# Binder substitutions against a pentapeptide repeat-containing protein

The target was a pentapeptide repeat-containing protein.

Target sequence: MVIEAPRPPKLSLGDLVQGFLGDIGSEDFLEGMEFIDLDLAEADATQATFLDCRWANVNFGYADVPVDLTGARFSGTEITDCRADTWTMFRGNLLHTEISGTRIGAGVVYDSVWEKVRFTNCRISYLNLRGSKLTDVEFRDCKIDEIDLDRAKVSRVAFTGSSVGVFQCEGATLGNVDIRGLEPHRISGVHSLSGATIDDTQLMLFAELFASELGITVE

Starting minibinder: MPGTVTLERLERLVDNLEGFADLSDDELLHAKELAAAKYFAGVPIGSPEEYREALDSERERRERRRR

Modelled complex:
């Protein structure tokens, strides 16, 4: 049985105009801009749209001083070498977007819609995707301590060369979700794993994880 | 905001781990997010190993009760 791989994002960034902190506001539509070496402390970017933009070396918020990206959209956009203690973007959208070399403490991205998204060489401590819809999403060479896909609808997702410590999917609907190569120490939502793919080298690990979630002792 | 936990409240909860049982489901999730953000930022609240285990255990307890 052949699992369908996620389709990659397609970006066509042309000449970009330099963007500044003052350009970013709620419900703004920003197109063809690059935001470089910025600190976005306390910015309100709720429901803003960033179309065909590039972000490089930008701080998207501190634990105590977050940037509000609730409902925001990143489309055709490249995000490189950025960081956020908290990335607050629930009910937001990612479309044809590449994120690389980026570090995120907590990704607060529940009820989101992601389509054709690639994370490369990223570090994420906790990724809250509860209730989200993911289509064609790849994590490549990433380290994710915990991913929360409870009640999410997920189609064609892969974790290439990546690690996930806790995989949570209670109530999720999965299709073509490639978790081969992952060695999580905890799985939640075992009966929702229909549609995920593992390889035979993972069988003993996953059997132990399944037994543990069911309260069955393995010795 | 409803369903959120202040930093001050989280700081008190890490001194009294059984207090996590008093949080709503949304508050527990937010506490987890805030704790992860502070740990990632290099300014952890209390003992990360202890309160992370307590948060995870409480979440698992609630999920078992829903079955």
């Amino acid at each position: 049985m052949v699992i369908e791989a996620p389709r990659p994002p397609k970006l066509s960034l042309g000449d970009l105009v330099q963007g500044f902190l003052g350009d970013i506001g709620s419900e703004d539509f920003l197109e063809g801009m690059e935001f470089i070496d910025l600190d976005l402390a306390e910015a309100d970017a709720t429901q803003a749209t960033f179309l065909d933009c590039r972000w490089a070396n930008v701080n998207f918020g501190y634990a105590d001083v977050p940037v509000d990206l609730t409902g925001a959209r990143f489309s055709g956009t490249e995000i490189t070498d950025c960081r956020a203690d908290t990335w607050t973007m629930f009910r937001g959208n990612l479309l044809h977007t590449e994120i690389s070399g980026t570090r995120i403490g907590a990704g607060v991205v529940y009820d989101s819609v992601w389509e054709k998204v690639r994370f490369t060489n990223c570090r994420i401590s906790y990724l809250n995707l509860r209730g989200s819809k993911l289509t064609d999403v790849e994590f490549r060479d990433c380290k994710i301590d915990e991913i929360d896909l409870d009640r999410a609808k997920v189609s064609r997702v892969a974790f290439t060369g990546s690690s996930v410590g806790v995989f949570q999917c209670e109530g999720a609907t999965l299709g073509n979700v490639d978790i081969r190569g992952l060695e999580p120490h905890r799985i939640s939502g075992v009966h929702s794993l229909s549609g995920a793919t593992i390889d035979d080298t993972q069988l003993m690990l996953f059997a132990e994880l399944f037994a543990s979630e069911l309260g069955i002792t393995v010795e | 905001m409803p369903g959120t936990v202040t930093l001050e409240r989280l700081e008190r909860l890490v001194d009294n781990l059984e207090g996590f049982a008093d949080l709503s489901d949304d508050e527990l999730l937010h506490a987890k997010e805030l704790a992860a953000a502070k740990y990632f930022a290099g300014v952890p609240i209390g003992s990360p190993e202890e309160y992370r285990e307590a948060l995870d255990s409480e979440r698992e307890r609630r999920e078992r009760r829903r079955r």

No experiments stand behind these structures or binding outcomes; all are computed predictions.

## Mutant 1: E to Y at position 63

Binder E63, on helix 3, sat near the like charges of target D150 and E170. Tyrosine was tried in its place, and modelled binding held about steady.

Y63 rested against target E170 and E213 and hydrogen-bonded to the latter. Relieving the apparent repulsion and adding contacts brought no clear benefit, which suggested that this glutamate cost little. The starting design remained the template for further substitutions.

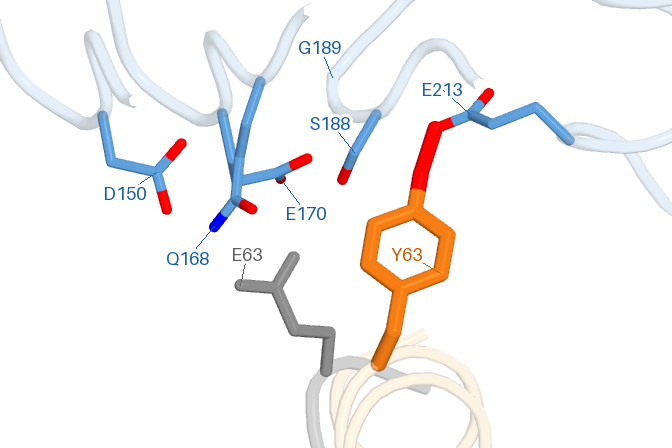
E to Y at position 63, with the old side chain gray, the new one orange and target residues, including D150, E170 and E213, blue. Dashes in these pictures mark polar contacts in a single prediction; the text follows the consensus of the predictions, so the two can differ.

## Mutant 2: D to F at position 56

Binder D56, on helix 3, lay against target R186 and formed a salt bridge with it, but was also near the acidic target E146. Binding was evaluated for phenylalanine, which was predicted to help.

F56 packed against target V166, R186 and S188. Binder K32 gained contact with target E146, while binder E60 traded its salt bridge to target R186 for a hydrogen bond to S188 and came near E213. Covering this patch with a ring while removing an acid beside another acid may have supplied the gain. This mutant became the template.

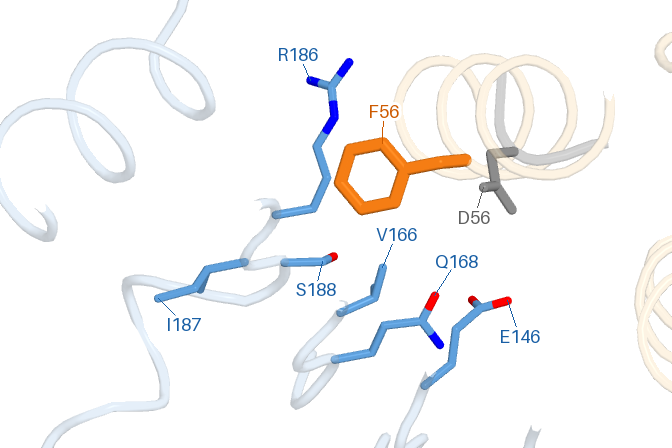
D to F at position 56, with target E146, V166, R186 and S188.

## Mutant 3: L to F at position 29, F to D at 56, E to D at 63

In the template, L29 on helix 2 touched target Y126 and R130, F56 covered target V166, R186 and S188, and E63 lay against target E170, near D150. Our calculations indicated that the three substitutions strongly disfavored complex formation.

The binder could not be placed reliably, so there were no new contacts to interpret, and no single substitution could be blamed. The template was kept.

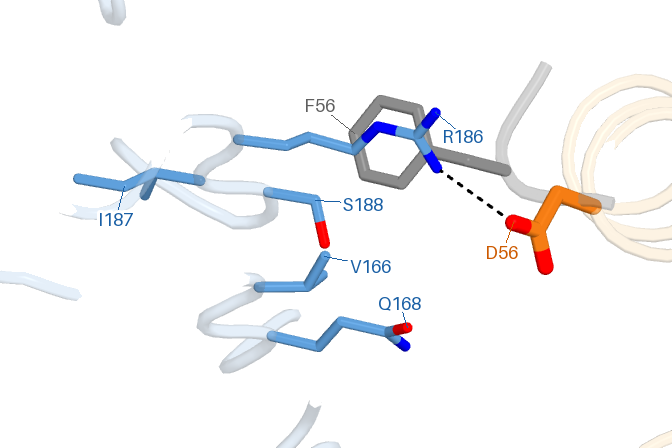
F to D at position 56, with target V166, R186 and S188.

## Mutant 4: F to V at position 56

The ring of binder F56 spanned target V166, R186 and S188. Valine was tried here, and predicted binding dropped.

V56 reached only target R186, and binder E60 returned to its salt bridge with that arginine, giving up its hydrogen bond to target S188. The short, branched side chain probably covered too little surface to stand in for the ring. The template retained F56.

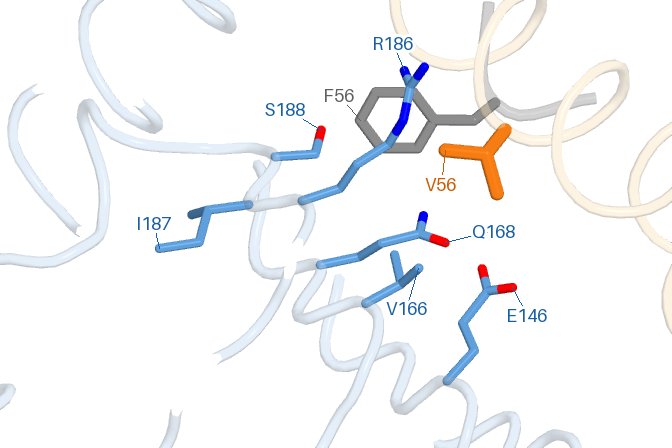
F to V at position 56, with target E146, V166, R186 and S188.

## Mutant 5: K to R at position 38, F to L at 40, E to M at 53

On helix 2, binder K38 touched target A63, and F40 lay across target D85, R103, I104 and G105. On helix 3, E53 paired with target R186. Binding was evaluated for the combination, which hurt it in the model.

R38 only grazed target A63, and M53 found no lasting partner. L40 kept target R103 through G105, adding R123 and a backbone hydrogen bond to R103, but lost D85. Binder F56 and E60 both lost contact with target S188. Removing the ring or the salt bridge could have been responsible, but neither was tested alone. The template was unchanged.

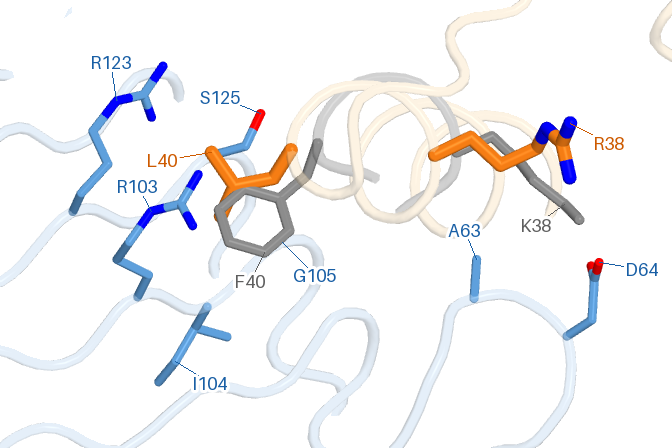
F to L at position 40 and K to R at 38, with target A63, R103, I104, G105 and R123.

## Mutant 6: A to V at position 37, A to R at 41, R to M at 59

Binder A37 sat against target A63 and D85, and A41 brushed that same aspartate. Binder R59, though near target R130, formed a salt bridge with target D150 and both packed against and hydrogen-bonded to Q168. Our calculations indicated that the substitutions together disfavored complex formation.

V37 kept only target D85, with which R41 formed a new salt bridge. M59 made just glancing contact with target R130, and binder K38 left target A63. The new charge pair plausibly failed to repay the losses around positions 37 and 59. None of these substitutions was carried forward.

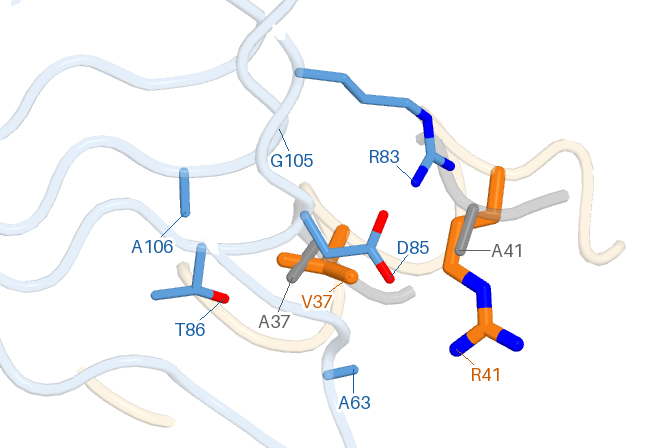
A to V at position 37 and A to R at 41, with target A63, R83 and D85.

## Mutant 7: F to R at position 56

Binder F56 rested on target V166, R186 and S188. When arginine was tried, binding fell, according to the model.

R56 touched only target R186, placing two positive charges together. Binder E53 lost its salt bridge to that residue, and binder K32 lost its packing with target E146 and its hydrogen bond to Q168. Repulsion and reduced packing probably both contributed. The template stayed as it was.

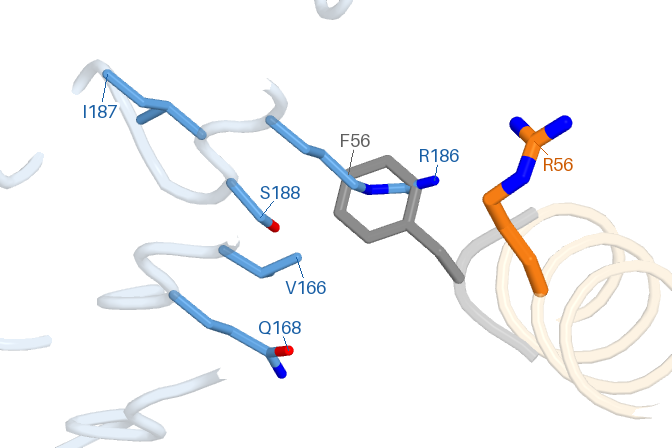
F to R at position 56, with target V166, Q168, R186 and S188.

## Mutant 8: A to K at position 37, K to A at 38, A to F at 41

Binder A37 and K38 both met target A63, while A37 and, faintly, A41 touched target D85. Binding was evaluated for the triple mutant, and the substitutions were predicted to hurt it severely.

No dependable bound arrangement emerged. Replacing two alanines with large side chains may have crowded helix 2 off the target, although the loss of K38 could also have mattered. The template was retained.

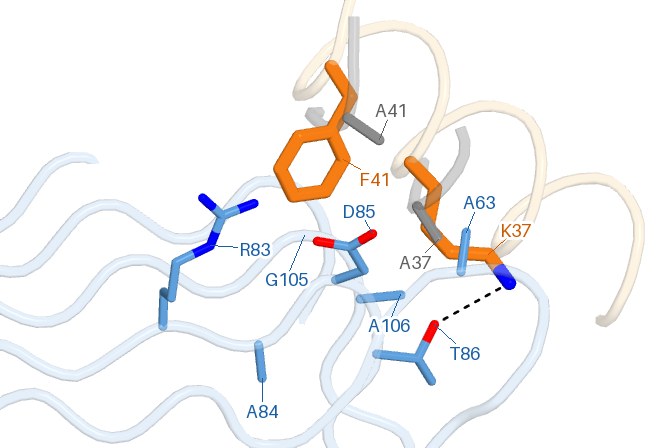
A to K at position 37 and A to F at 41, with target A63, D85, T86 and A106.

## Mutant 9: L to I at position 29

Binder L29 leaned on target Y126 and R130. Our calculations indicated that isoleucine favored complex formation.

I29 kept target R130 but no longer packed against Y126, so the contacts did not explain the improvement. This mutant, carrying I29 and F56, became the template.

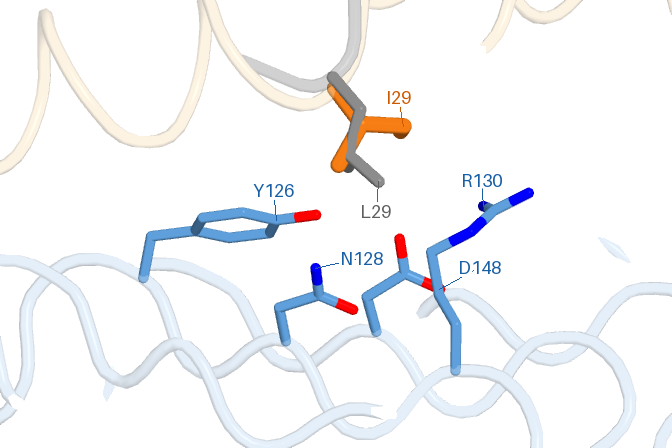
L to I at position 29, with target Y126, N128, R130 and D148.

## Mutant 10: K to W at position 32

Binder K32, on helix 2, lay along target Y126, formed a salt bridge with E146 and hydrogen-bonded to Q168. Tryptophan was tried, and computed binding dropped sharply.

The model gave no trustworthy placement for the mutant. Lysine offered a flexible hydrocarbon stem for the tyrosine and a charged tip for the glutamate, a combination that a rigid, neutral ring probably could not replace. The template kept K32.

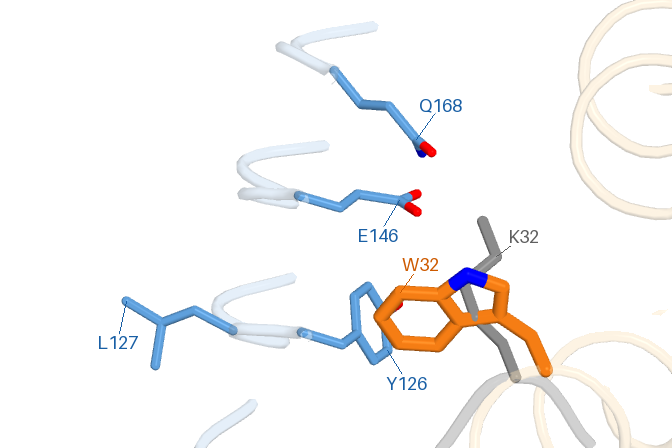
K to W at position 32, laid onto the template's pose, with target Y126, E146 and Q168.

## Mutant 11: A to F at position 37

The small side chain of binder A37 nestled against target A63 and D85. Binding was evaluated for phenylalanine, which hurt it greatly in the prediction.

The position of the binder became uncertain. A lack of room was the likely cause, consistent with the setbacks in the mutants containing V37 or K37, and this time the position was changed alone. A37 stayed in the template.

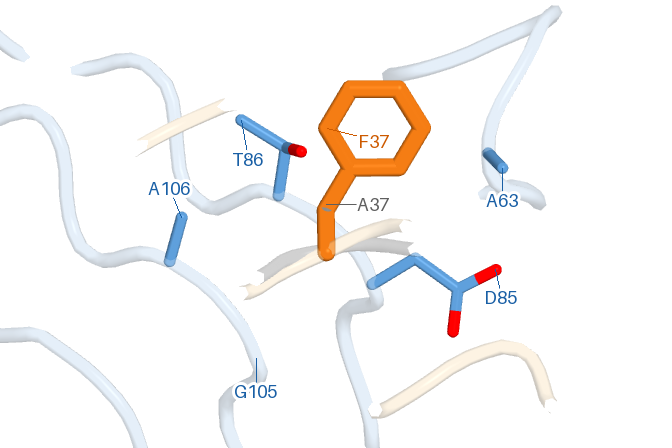
A to F at position 37, with target A63, D85, T86, G105 and A106.

## Mutant 12: P to L at position 44, R to F at 52, F to D at 56

Binder P44, in a loop, had no persistent target contact. On helix 3, R52 skimmed target D145, and F56 covered target V166, R186 and S188. Our calculations indicated that the combination favored complex formation.

Neither L44 nor F52 steadily touched the target, and D56 again sat near the like charge of target E146. However, binder R59 gained salt bridges to target E146 and D148, and binder E63 gained a hydrogen bond to target Q168. Binder K32 and E60 each lost a hydrogen bond, and E53 lost its salt bridge.

The richer network around R59 may have outweighed those losses, or L44 and F52 may have altered the binder's own packing. No substitution could be credited individually, but the earlier advantage of F56 did not make it indispensable. All three entered the template.

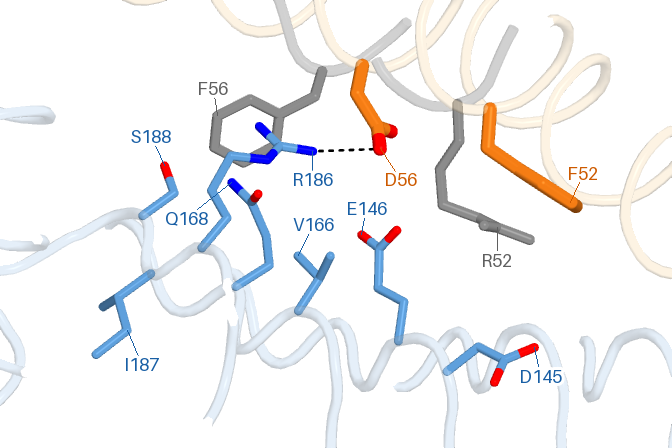
F to D at position 56 and R to F at 52, with target D145, E146, V166 and R186.

## Mutant 13: K to F at position 32, E to G at 60, R to H at 67

Binder K32 contacted target Y126 and paired with E146, near R186, which binder E60 only brushed. The binder's terminal R67 formed salt bridges with target E170 and E213 and hydrogen-bonded to the E213 backbone. The three substitutions were tried together, and predicted binding fell steeply.

F32 kept only target Y126, H67 scarcely reached target E170, and G60 remained marginal. Salt bridges from binder K38 to target D64 and from binder R59 to target D148 also disappeared. Removing positive charges opposite an acidic surface was a likely cause, and glycine may also have loosened helix 3. The template was kept.

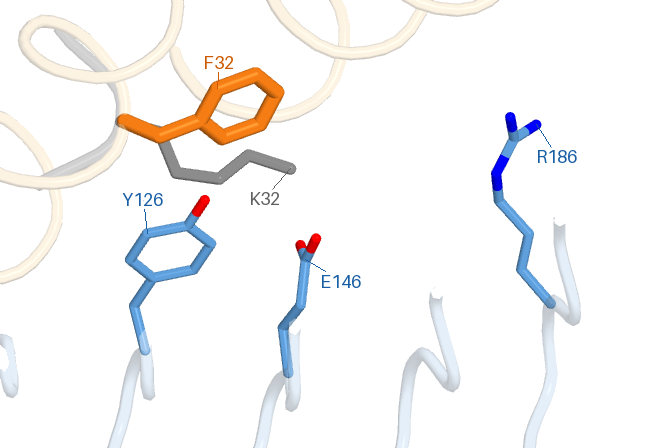
K to F at position 32, with target Y126, E146 and R186.

## Mutant 14: E to K at position 33

Binder E33, on helix 2, packed against target V108 and Y126 and hydrogen-bonded to N128. Binding was evaluated for the charge reversal, which was computed to hurt it badly.

K33 made no stable contact, the binder shifted on the target, and binder F40 lost target R83 and A84. This partly nonpolar site seemingly could not accommodate a longer, positively charged side chain. The substitution was not adopted.

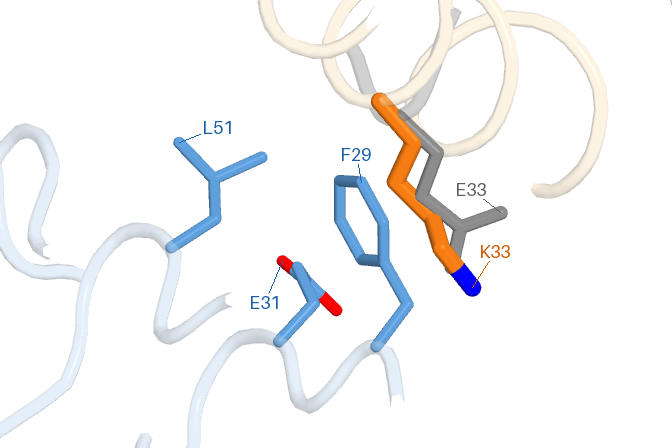
E to K at position 33, with the old binder laid onto the new pose and target F29, E31 and L51 drawn.

## Mutant 15: E to V at position 33

The template's E33 rested on target V108 and Y126, with its hydrogen bond to N128. Our calculations indicated that valine was roughly neutral toward complex formation.

V33 lost the hydrogen bond but packed against target A106, V108 and Y126. Binder K32 regained its hydrogen bond to target Q168, and binder F40 exchanged target R83 and A84 for R123 and S125. Added packing may have offset the lost polar contact. The template kept E33.

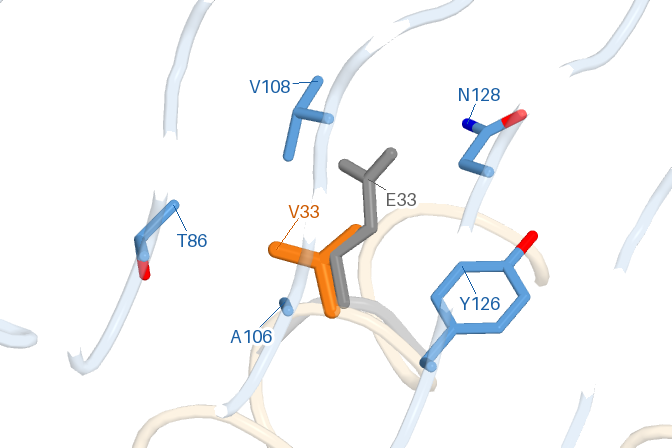
E to V at position 33, with target A106, V108, Y126 and N128.

## The resulting design

Mutant 12 was the best design, with a confidently modelled interface and far better predicted binding than the start. Its net substitutions were L to I at position 29, P to L at 44 and R to F at 52; position 56 had returned to aspartate.

Final sequence: MPGTVTLERLERLVDNLEGFADLSDDELIHAKELAAAKYFAGVLIGSPEEYFEALDSERERRERRRR

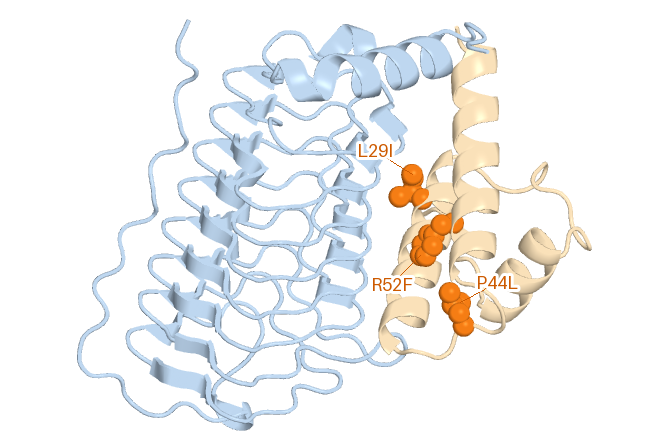
The final complex, with the target pale blue, the binder pale orange and side chains that differ from the start as orange spheres.

## What this target wants from a binder

On binder helix 2, the predictions favored isoleucine over leucine at 29, against target R130; lysine at 32, spanning target Y126 and E146; and a small alanine at 37. Position 33 accepted glutamate or valine against target V108 and Y126. Binder F40 covered target R83 to D85 and R103 to G105, and binder K38 paired with target D64, although neither was varied alone.

On helix 3 and the tail, the predictions favored arginines facing acids: binder R59 against target E146, D148 and D150, and binder R67 against target E170 and E213. That evidence also came from combined substitutions. At 56, phenylalanine outperformed aspartate, valine and arginine in single comparisons, yet aspartate together with L44 and F52 did better still, so those three are best treated as a set. Position 63 tolerated tyrosine.

The predictions argued against bulk at 37, aromatic rings at 32, lysine at 33, arginine at 56, and removing the positive charges that faced the target's acidic surface.